Substitutions in a minibinder against an FMN-binding split barrel protein

The target was a general stress protein with an FMN-binding split barrel domain, from an unclassified Candidatus Omnitrophota bacterium.

Target sequence, possibly one domain of the protein: MNREEVTDLIKDAGFGYLATTEGSQPRVRPMMPYLTEDGRELLVALLGRSRSIAQIKQNPKVEFCFVDRKMCYCRIVGKAKITGDAVKKAILWDNIPMLKQYFAGPQDQNFVLAEVTIESVEAMTPHQREPQAIRF

Starting binder sequence: MEGYNPEVRRLAAELADARRSAGIADSGVSNRLAVIDAGDEENARKFVLGMDFEPDDRERLADLIERLIEAVRRS

Predicted starting complex, target first:
């Protein structure tokens, strides 16, 4: 797979699975991230009361997994940061329509932004023996 | 909310309360009900998966969504 194919996989999956840590315990949940146009970040909305916030603040090392219907997947290693960047919150709001089901608007106090800086990408198809590193 | 039977209206009110307790806007309850009434029940369920809800909040929301789907089917 190339960068464009991985970008399409992320969009078509709709959900990614975000791994965090809580002390020594791995934690995983589905999320609806947005890949920024420059390919450098995944933007994620969190609820203000989410335990994911404390987990990310304690250990910013995270991983996303995206799976499609063709038995292809990618894994994205990165570092998460809790921020309040209003421009990025507006970008996420405009590109993830489901957010309107949770928040009153991009400035909703319960809408917390996590910025995941991408460090590495690996992709796998059912016809490969080993994962392929993808350069973003 | 007019045009729905009393059970559906009661469940929608409970859903609005559950959404406020979970820390999300309750303005989306009408949209959720419209999606169920249109027969896109899978999209109604995706709502529960789309955020990292606390376990008790997720359980209550999931229960109310399923009960609302069933109540709309009967109406």

All structures described here were predicted by computer, and all outcomes are calculated scores of their interfaces, not measurements.

1. The substitution D57N removed a negative charge from helix 4 of the binder, where the aspartate had formed a salt bridge with target R49. The variant scored about level with the parent sequence and was not kept. The asparagine made no lasting contact with the target. Binder D52 also lost its salt bridge to target R29, and binder E54 its packing against target R51. These interactions apparently contributed little, as is common for charged groups that water can solvate instead.

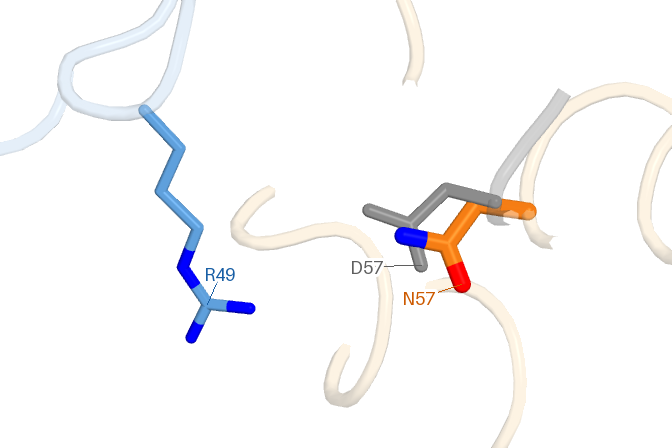
Binder substitution D57N beside target R49, with the old side chain in gray, the new one in orange and target residues in blue. These views use one predicted model apiece and draw its polar contacts as dashes; the text goes by what most predictions agree on, which may be fewer bonds.

2. G50F placed an aromatic ring in the binder loop after helix 3, where glycine had only grazed target F15, M32 and Y102. This variant scored above the parent sequence and replaced it. The phenylalanine lay against target F15, P30, M31 and M32, and probably helped by covering a nonpolar patch that glycine could not fill. Nearby, binder K46 and L49 gave up their contacts with target F15, while binder D52 left target R29 and gained a salt bridge to target R51.

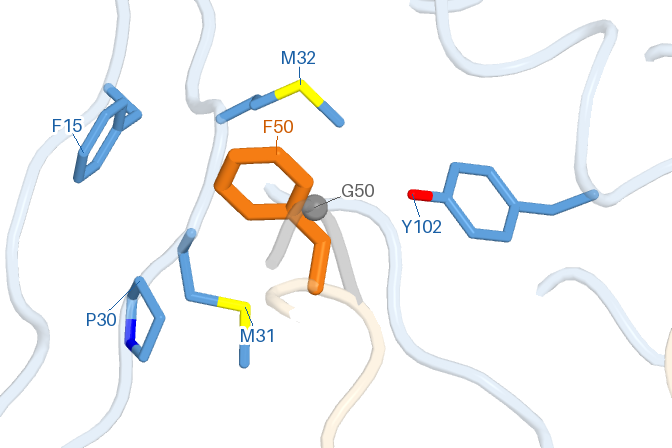
Binder substitution G50F among target F15, P30, M31, M32 and Y102.

3. S27E, S30R and R32L were made together in helix 2. Binder S27 had brushed target A104, S30 had no regular partner, and R32 had rested against target Q101 and hydrogen bonded to it. The combination scored above the parent sequence, and all three were carried forward. E27 now packed against target A104, R30 remained free of the target, and L32 made a hydrogen bond to target Q101 through its backbone. Replacing serines with residues that favor a helix may have steadied this segment, but the individual effects could not be separated.

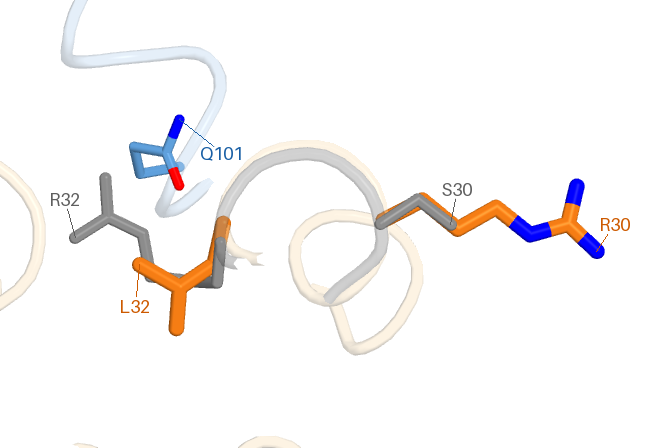
Binder substitutions R32L and S30R, shown with target Q101.

4. G28A added a methyl group to helix 2, at a glycine in slight contact with target K100 and Q101. The score fell far below that of the parent sequence, so glycine was retained. The alanine pressed against target Q101 and Y102. Alanine usually suits a helix better than glycine, and the added contact did not explain the drop. Possibly the helix, in this sequence, could not easily make room for it.

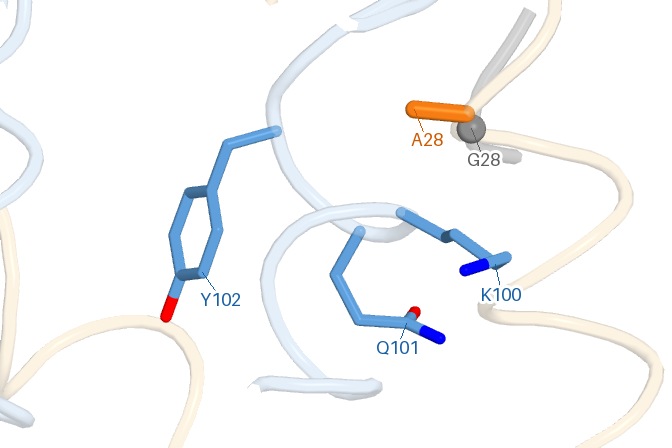
Binder substitution G28A near target K100, Q101 and Y102.

5. A22L enlarged a residue in helix 1 that had been just within reach of target L47 and R49. The score was essentially unchanged, and the parent sequence stayed. Leucine packed against target R49, whose side chain offers a nonpolar stretch below its charged tip, while binder D52 lost its salt bridge to target R51. The gain and loss may have canceled, or both may have been minor.

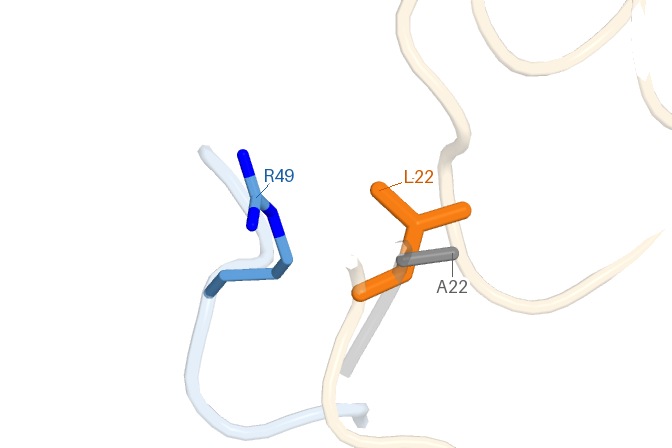
Binder substitution A22L next to target R49.

6. R19E and S21I in helix 1 were combined with the loop substitutions A25K and D52E. Binder R19 had hydrogen bonded to the backbone of target Q101, and the backbone of S21 to target R49. Binder A25 had shared a backbone hydrogen bond with target Y102 and lain against F103 and A104. Binder D52 had hydrogen bonded to target S50, R51 and S52 and formed a salt bridge with R51. The variant scored far below the parent sequence and was discarded. E19 made no stable contact, whereas I21 preserved the backbone bond. K25 lost target Y102 and F103, lying against A104 and D108 instead. E52 kept the bonds to the target serines but exchanged R51 for R29. A long, charged lysine may have fitted poorly beside the target's aromatic residues, although any of the four substitutions could have contributed.

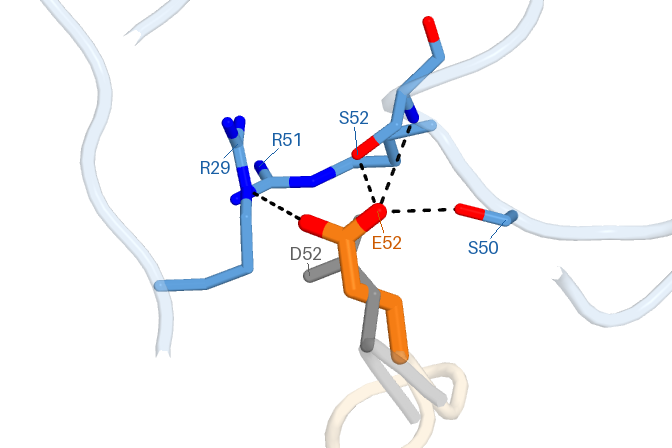
Binder substitution D52E with target R29, S50, R51 and S52.

7. A22L was next combined with V29I in helix 2, N43Q in helix 3 and D56E in helix 4. Binder A22 had lightly touched target L47 and R49, and N43 target M98, while V29 and D56 had no consistent partners. Together the substitutions scored above the parent sequence, and all were adopted. As before, L22 lay against target R49 and the salt bridge from binder D52 to target R51 disappeared. Q43 still only brushed target M98, and I29 and E56 stayed clear of the target. Since A22L alone had been neutral, the others presumably mattered, perhaps through the binder's own fold. The contacts did not show how.

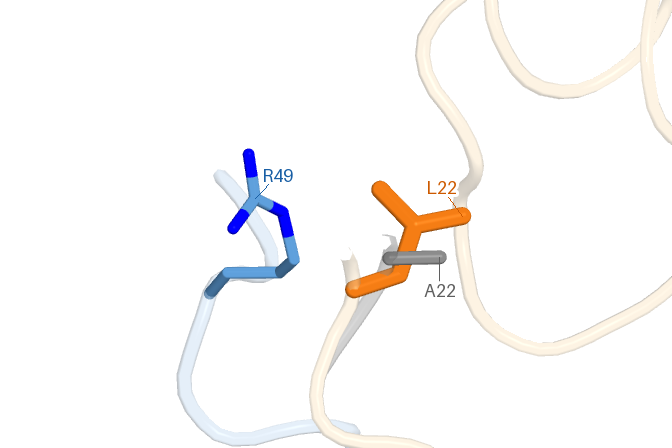
Binder substitution A22L, shown with target R49.

8. This variant carried L32V in helix 2, K46P and F47L in helix 3, and M51R in the following loop. Binder L32 had marginal contact with target Q101, and K46 with target M98 and Y102. Binder F47 had packed against target Q101 and Y102, with a backbone hydrogen bond to the latter, and M51 had nestled among target A45, L46, L47, Y102 and F103. The variant scored far below the parent sequence and was dropped. The complex could not be modelled reliably, so no new contacts could be assigned. Proline tends to disrupt helices, and arginine would bring a charge into a hydrophobic pocket. Either was a plausible cause, but neither was tested alone.

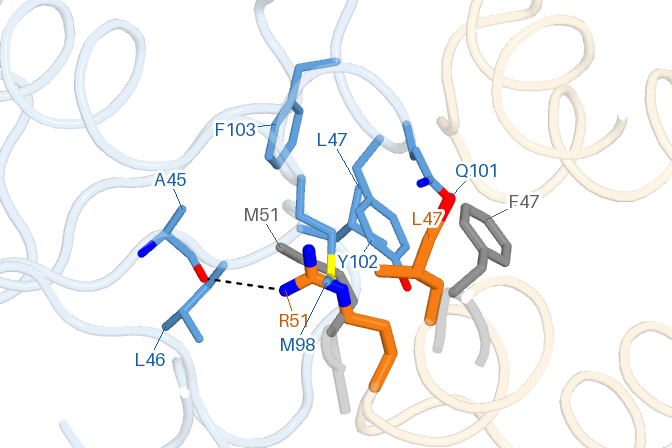
Binder substitutions M51R and F47L with target A45, L46, L47, M98, Q101, Y102 and F103.

9. G28A was tested alone in the current parent sequence, where the glycine still skimmed target K100 and Q101. It scored far below that sequence and was not retained. A28 contacted target Q101, Y102 and F103, and binder N31 reached target K100. However, binder A25 lost its backbone bond to target Y102 and its contact with F103, and binder L22 parted from target R49. The methyl group seemed to rearrange the neighboring interface as well as add to it.

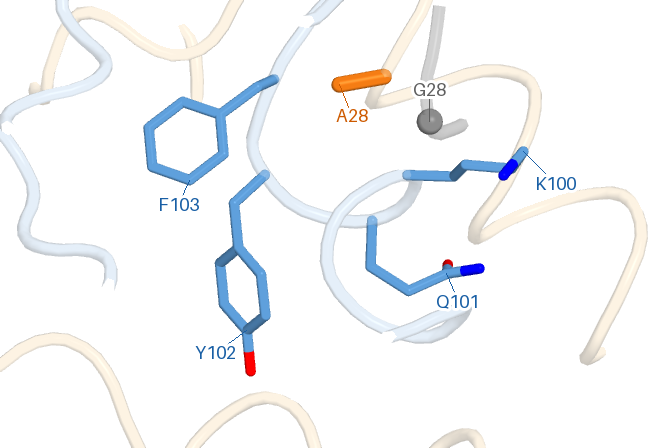
Binder substitution G28A among target K100, Q101, Y102 and F103.

10. N31I in helix 2 accompanied Q43E, F47I and L49Q in helix 3. Binder N31 had grazed target K100 and Q101, and Q43 target M98. Binder F47 had lain against target Q101 and Y102, and L49 against target P30. The result was a score far below the parent sequence, which was kept. I31 packed against target K100, E43 remained peripheral, and I47 retained the partners and backbone bond of phenylalanine. Q49 largely withdrew from target P30. Binder L22 also lost target R49, F50 lost target M98, and D52 lost its bond to the backbone of target R51. A polar residue at 49 and a smaller, branched one at 47 may have loosened the nonpolar fit, though the cause was not isolated.

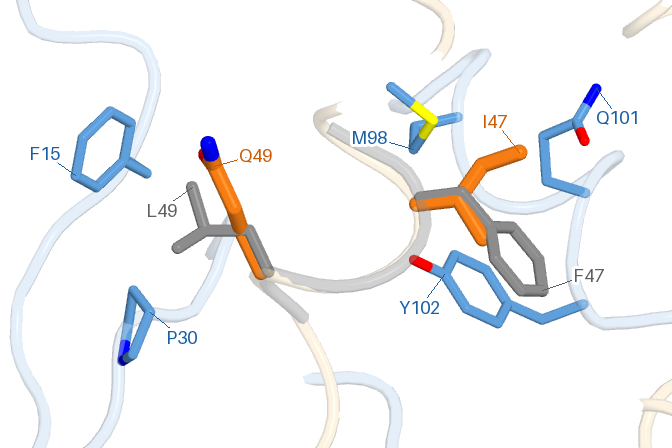
Binder substitutions F47I and L49Q with target F15, P30, M98, Q101 and Y102.

11. A38S added a hydroxyl group to a helix 2 residue that had no sustained contact with the target. The variant roughly matched the parent sequence and was set aside. Serine found no target partner either, which probably explained why this small change mattered so little.

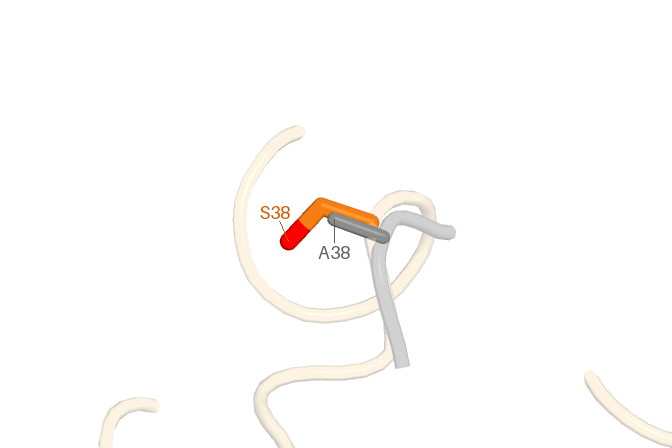
Binder substitution A38S, with no target residue near enough to be drawn.

12. G28A was joined by A13G in helix 1 and D63S in helix 4. Of the original residues, only G28 approached the target, at K100 and Q101. This variant scored below the parent sequence and was not taken further. A28 met target Q101 and Y102, binder E27 lost target A104, and neither G13 nor S63 engaged the target. Glycine may have weakened helix 1, but G28A alone had already been unfavorable.

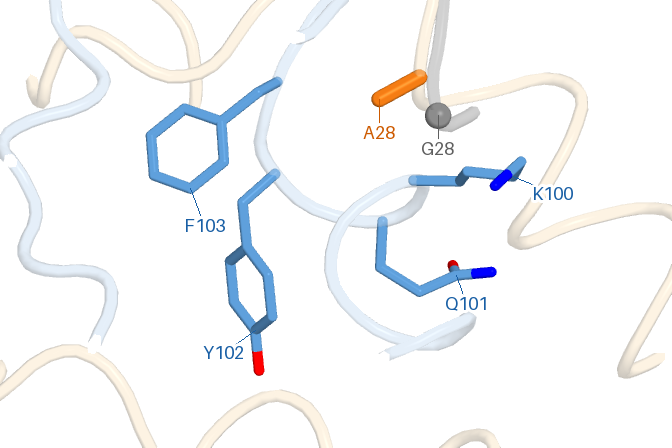
Binder substitution G28A, shown with target K100, Q101, Y102 and F103.

13. G28A was combined with N5S, in the loop before helix 1, and V48L, in helix 3. Binder N5 and V48 had no persistent target contacts, and G28 had its faint ones with target K100 and Q101. The score came out below that of the parent sequence, which remained in place. A28 packed only against target Q101, and S5 and L48 made no contacts. Binder L22 lost target R49, F47 lost target Q101, and D52 lost its bond to the backbone of target R51. These scattered losses suggested a shift in how the binder sat.

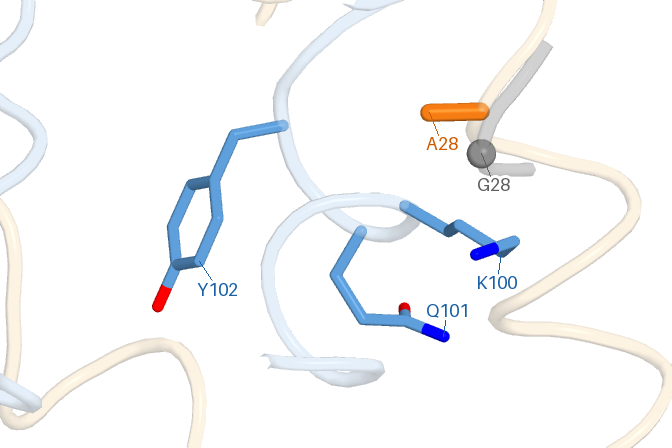
Binder substitution G28A beside target K100, Q101 and Y102.

14. F50P replaced the loop phenylalanine, which by then spanned target F15, P30, M31, M32 and M98. The variant scored far below the parent sequence, and phenylalanine was kept. Proline reached target F15, M32 and Y102 but not P30, M31 or M98. Binder M51 lost target L46, and binder D52 moved against target R29, losing its bond to the backbone of target R51. Like glycine, proline was probably too small to cover the patch, and its rigid backbone may also have distorted the loop.

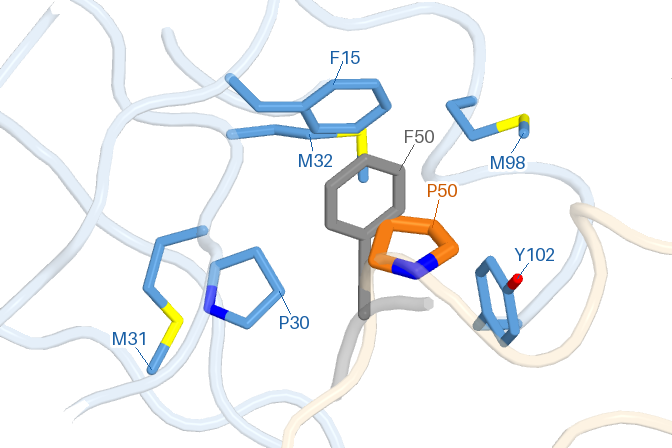
Binder substitution F50P among target F15, P30, M31, M32, M98 and Y102.

15. R19L in helix 1 was made together with G28A and D63S. Binder R19 had hydrogen bonded to the backbone of target Q101, G28 had brushed target K100 and Q101, and D63 had no target partner. The variant scored above the parent sequence and took its place. L19 and S63 made no regular target contacts, A28 packed against target Q101, Y102 and F103, and binder N31 gained target K100. Binder I24 lost target L47, and A25 lost target Y102 and F103. Much the same rearrangement had occurred in variant 9, so the contacts did not explain the improvement. Variant 12 had also carried G28A and D63S, but with A13G in place of R19L. Removing the arginine may therefore have helped the binder accommodate A28, although R19L was never tested alone.

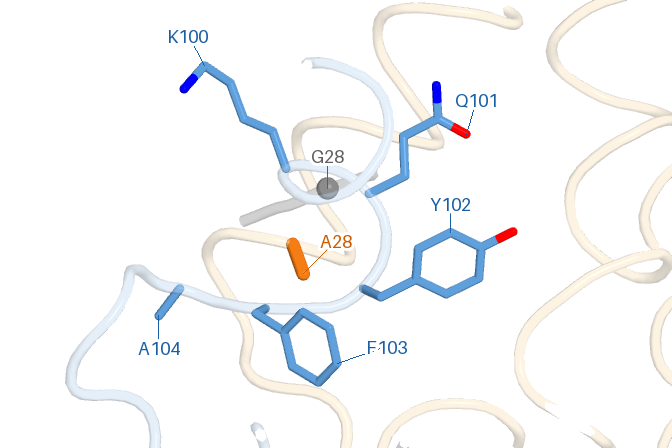
Binder substitution G28A with target K100, Q101, Y102, F103 and A104.

16. E54L removed the charge from a loop residue that had lain along target R51 and formed a salt bridge with it. The variant scored on a par with the parent sequence and was not adopted. Leucine preserved the packing, while binder D52 formed a salt bridge to target R51 and the backbone of binder F53 hydrogen bonded to it. These neighbors probably compensated for the missing glutamate.

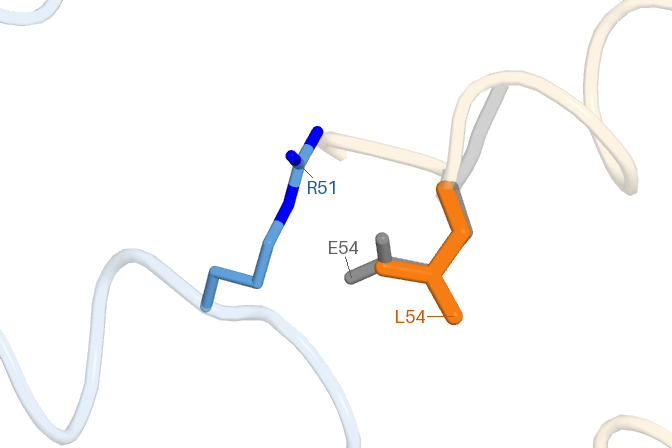
Binder substitution E54L next to target R51.

Variant 15 was the best design overall. It scored far above the starting binder, and its interface was predicted with confidence. It carried R19L, A22L, S27E, G28A, V29I, S30R, R32L, N43Q, G50F, D56E and D63S.

Final binder sequence: MEGYNPEVRRLAAELADALRSLGIADEAIRNLLAVIDAGDEEQARKFVLFMDFEPEDRERLASLIERLIEAVRRS

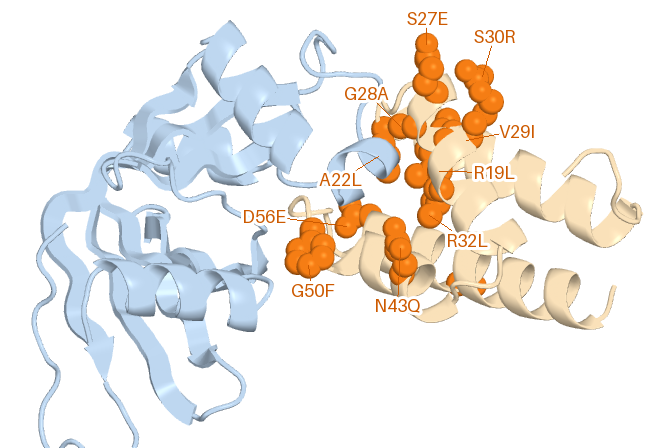
The final complex, with the target in pale blue, the binder in pale orange and side chains that differ from the start as orange spheres.

The predictions favored a hydrophobic center built from the end of binder helix 3 and the loop after it. The clearest preference was for a large aromatic side chain at position 50, covering target F15, P30, M31, M32 and M98. Beside it, binder M51 filled the pocket formed by target A45, L46, L47, Y102 and F103. Binder F47, F53 and I24 gathered around target Y102, and L49 covered target P30. These positions appeared to suit bulky nonpolar residues, though none was varied alone.

Around this center, the favored design used hydrogen bonds from binder D52 to target S50, R51 and S52, from the backbone of G23 to target N110, and from N31 to the backbone of target K100. The salt bridges at binder positions 54 and 57 could each be removed at little predicted cost. Position 28 depended on context, with alanine favored over glycine only in the company of R19L and D63S.

The predictions argued against glycine or proline at binder position 50 and against G28A on its own. Less certainly, because these came in combinations, they disfavored proline in helix 3, a charge at 51, a polar residue at 49, a smaller residue at 47 and lysine at 25.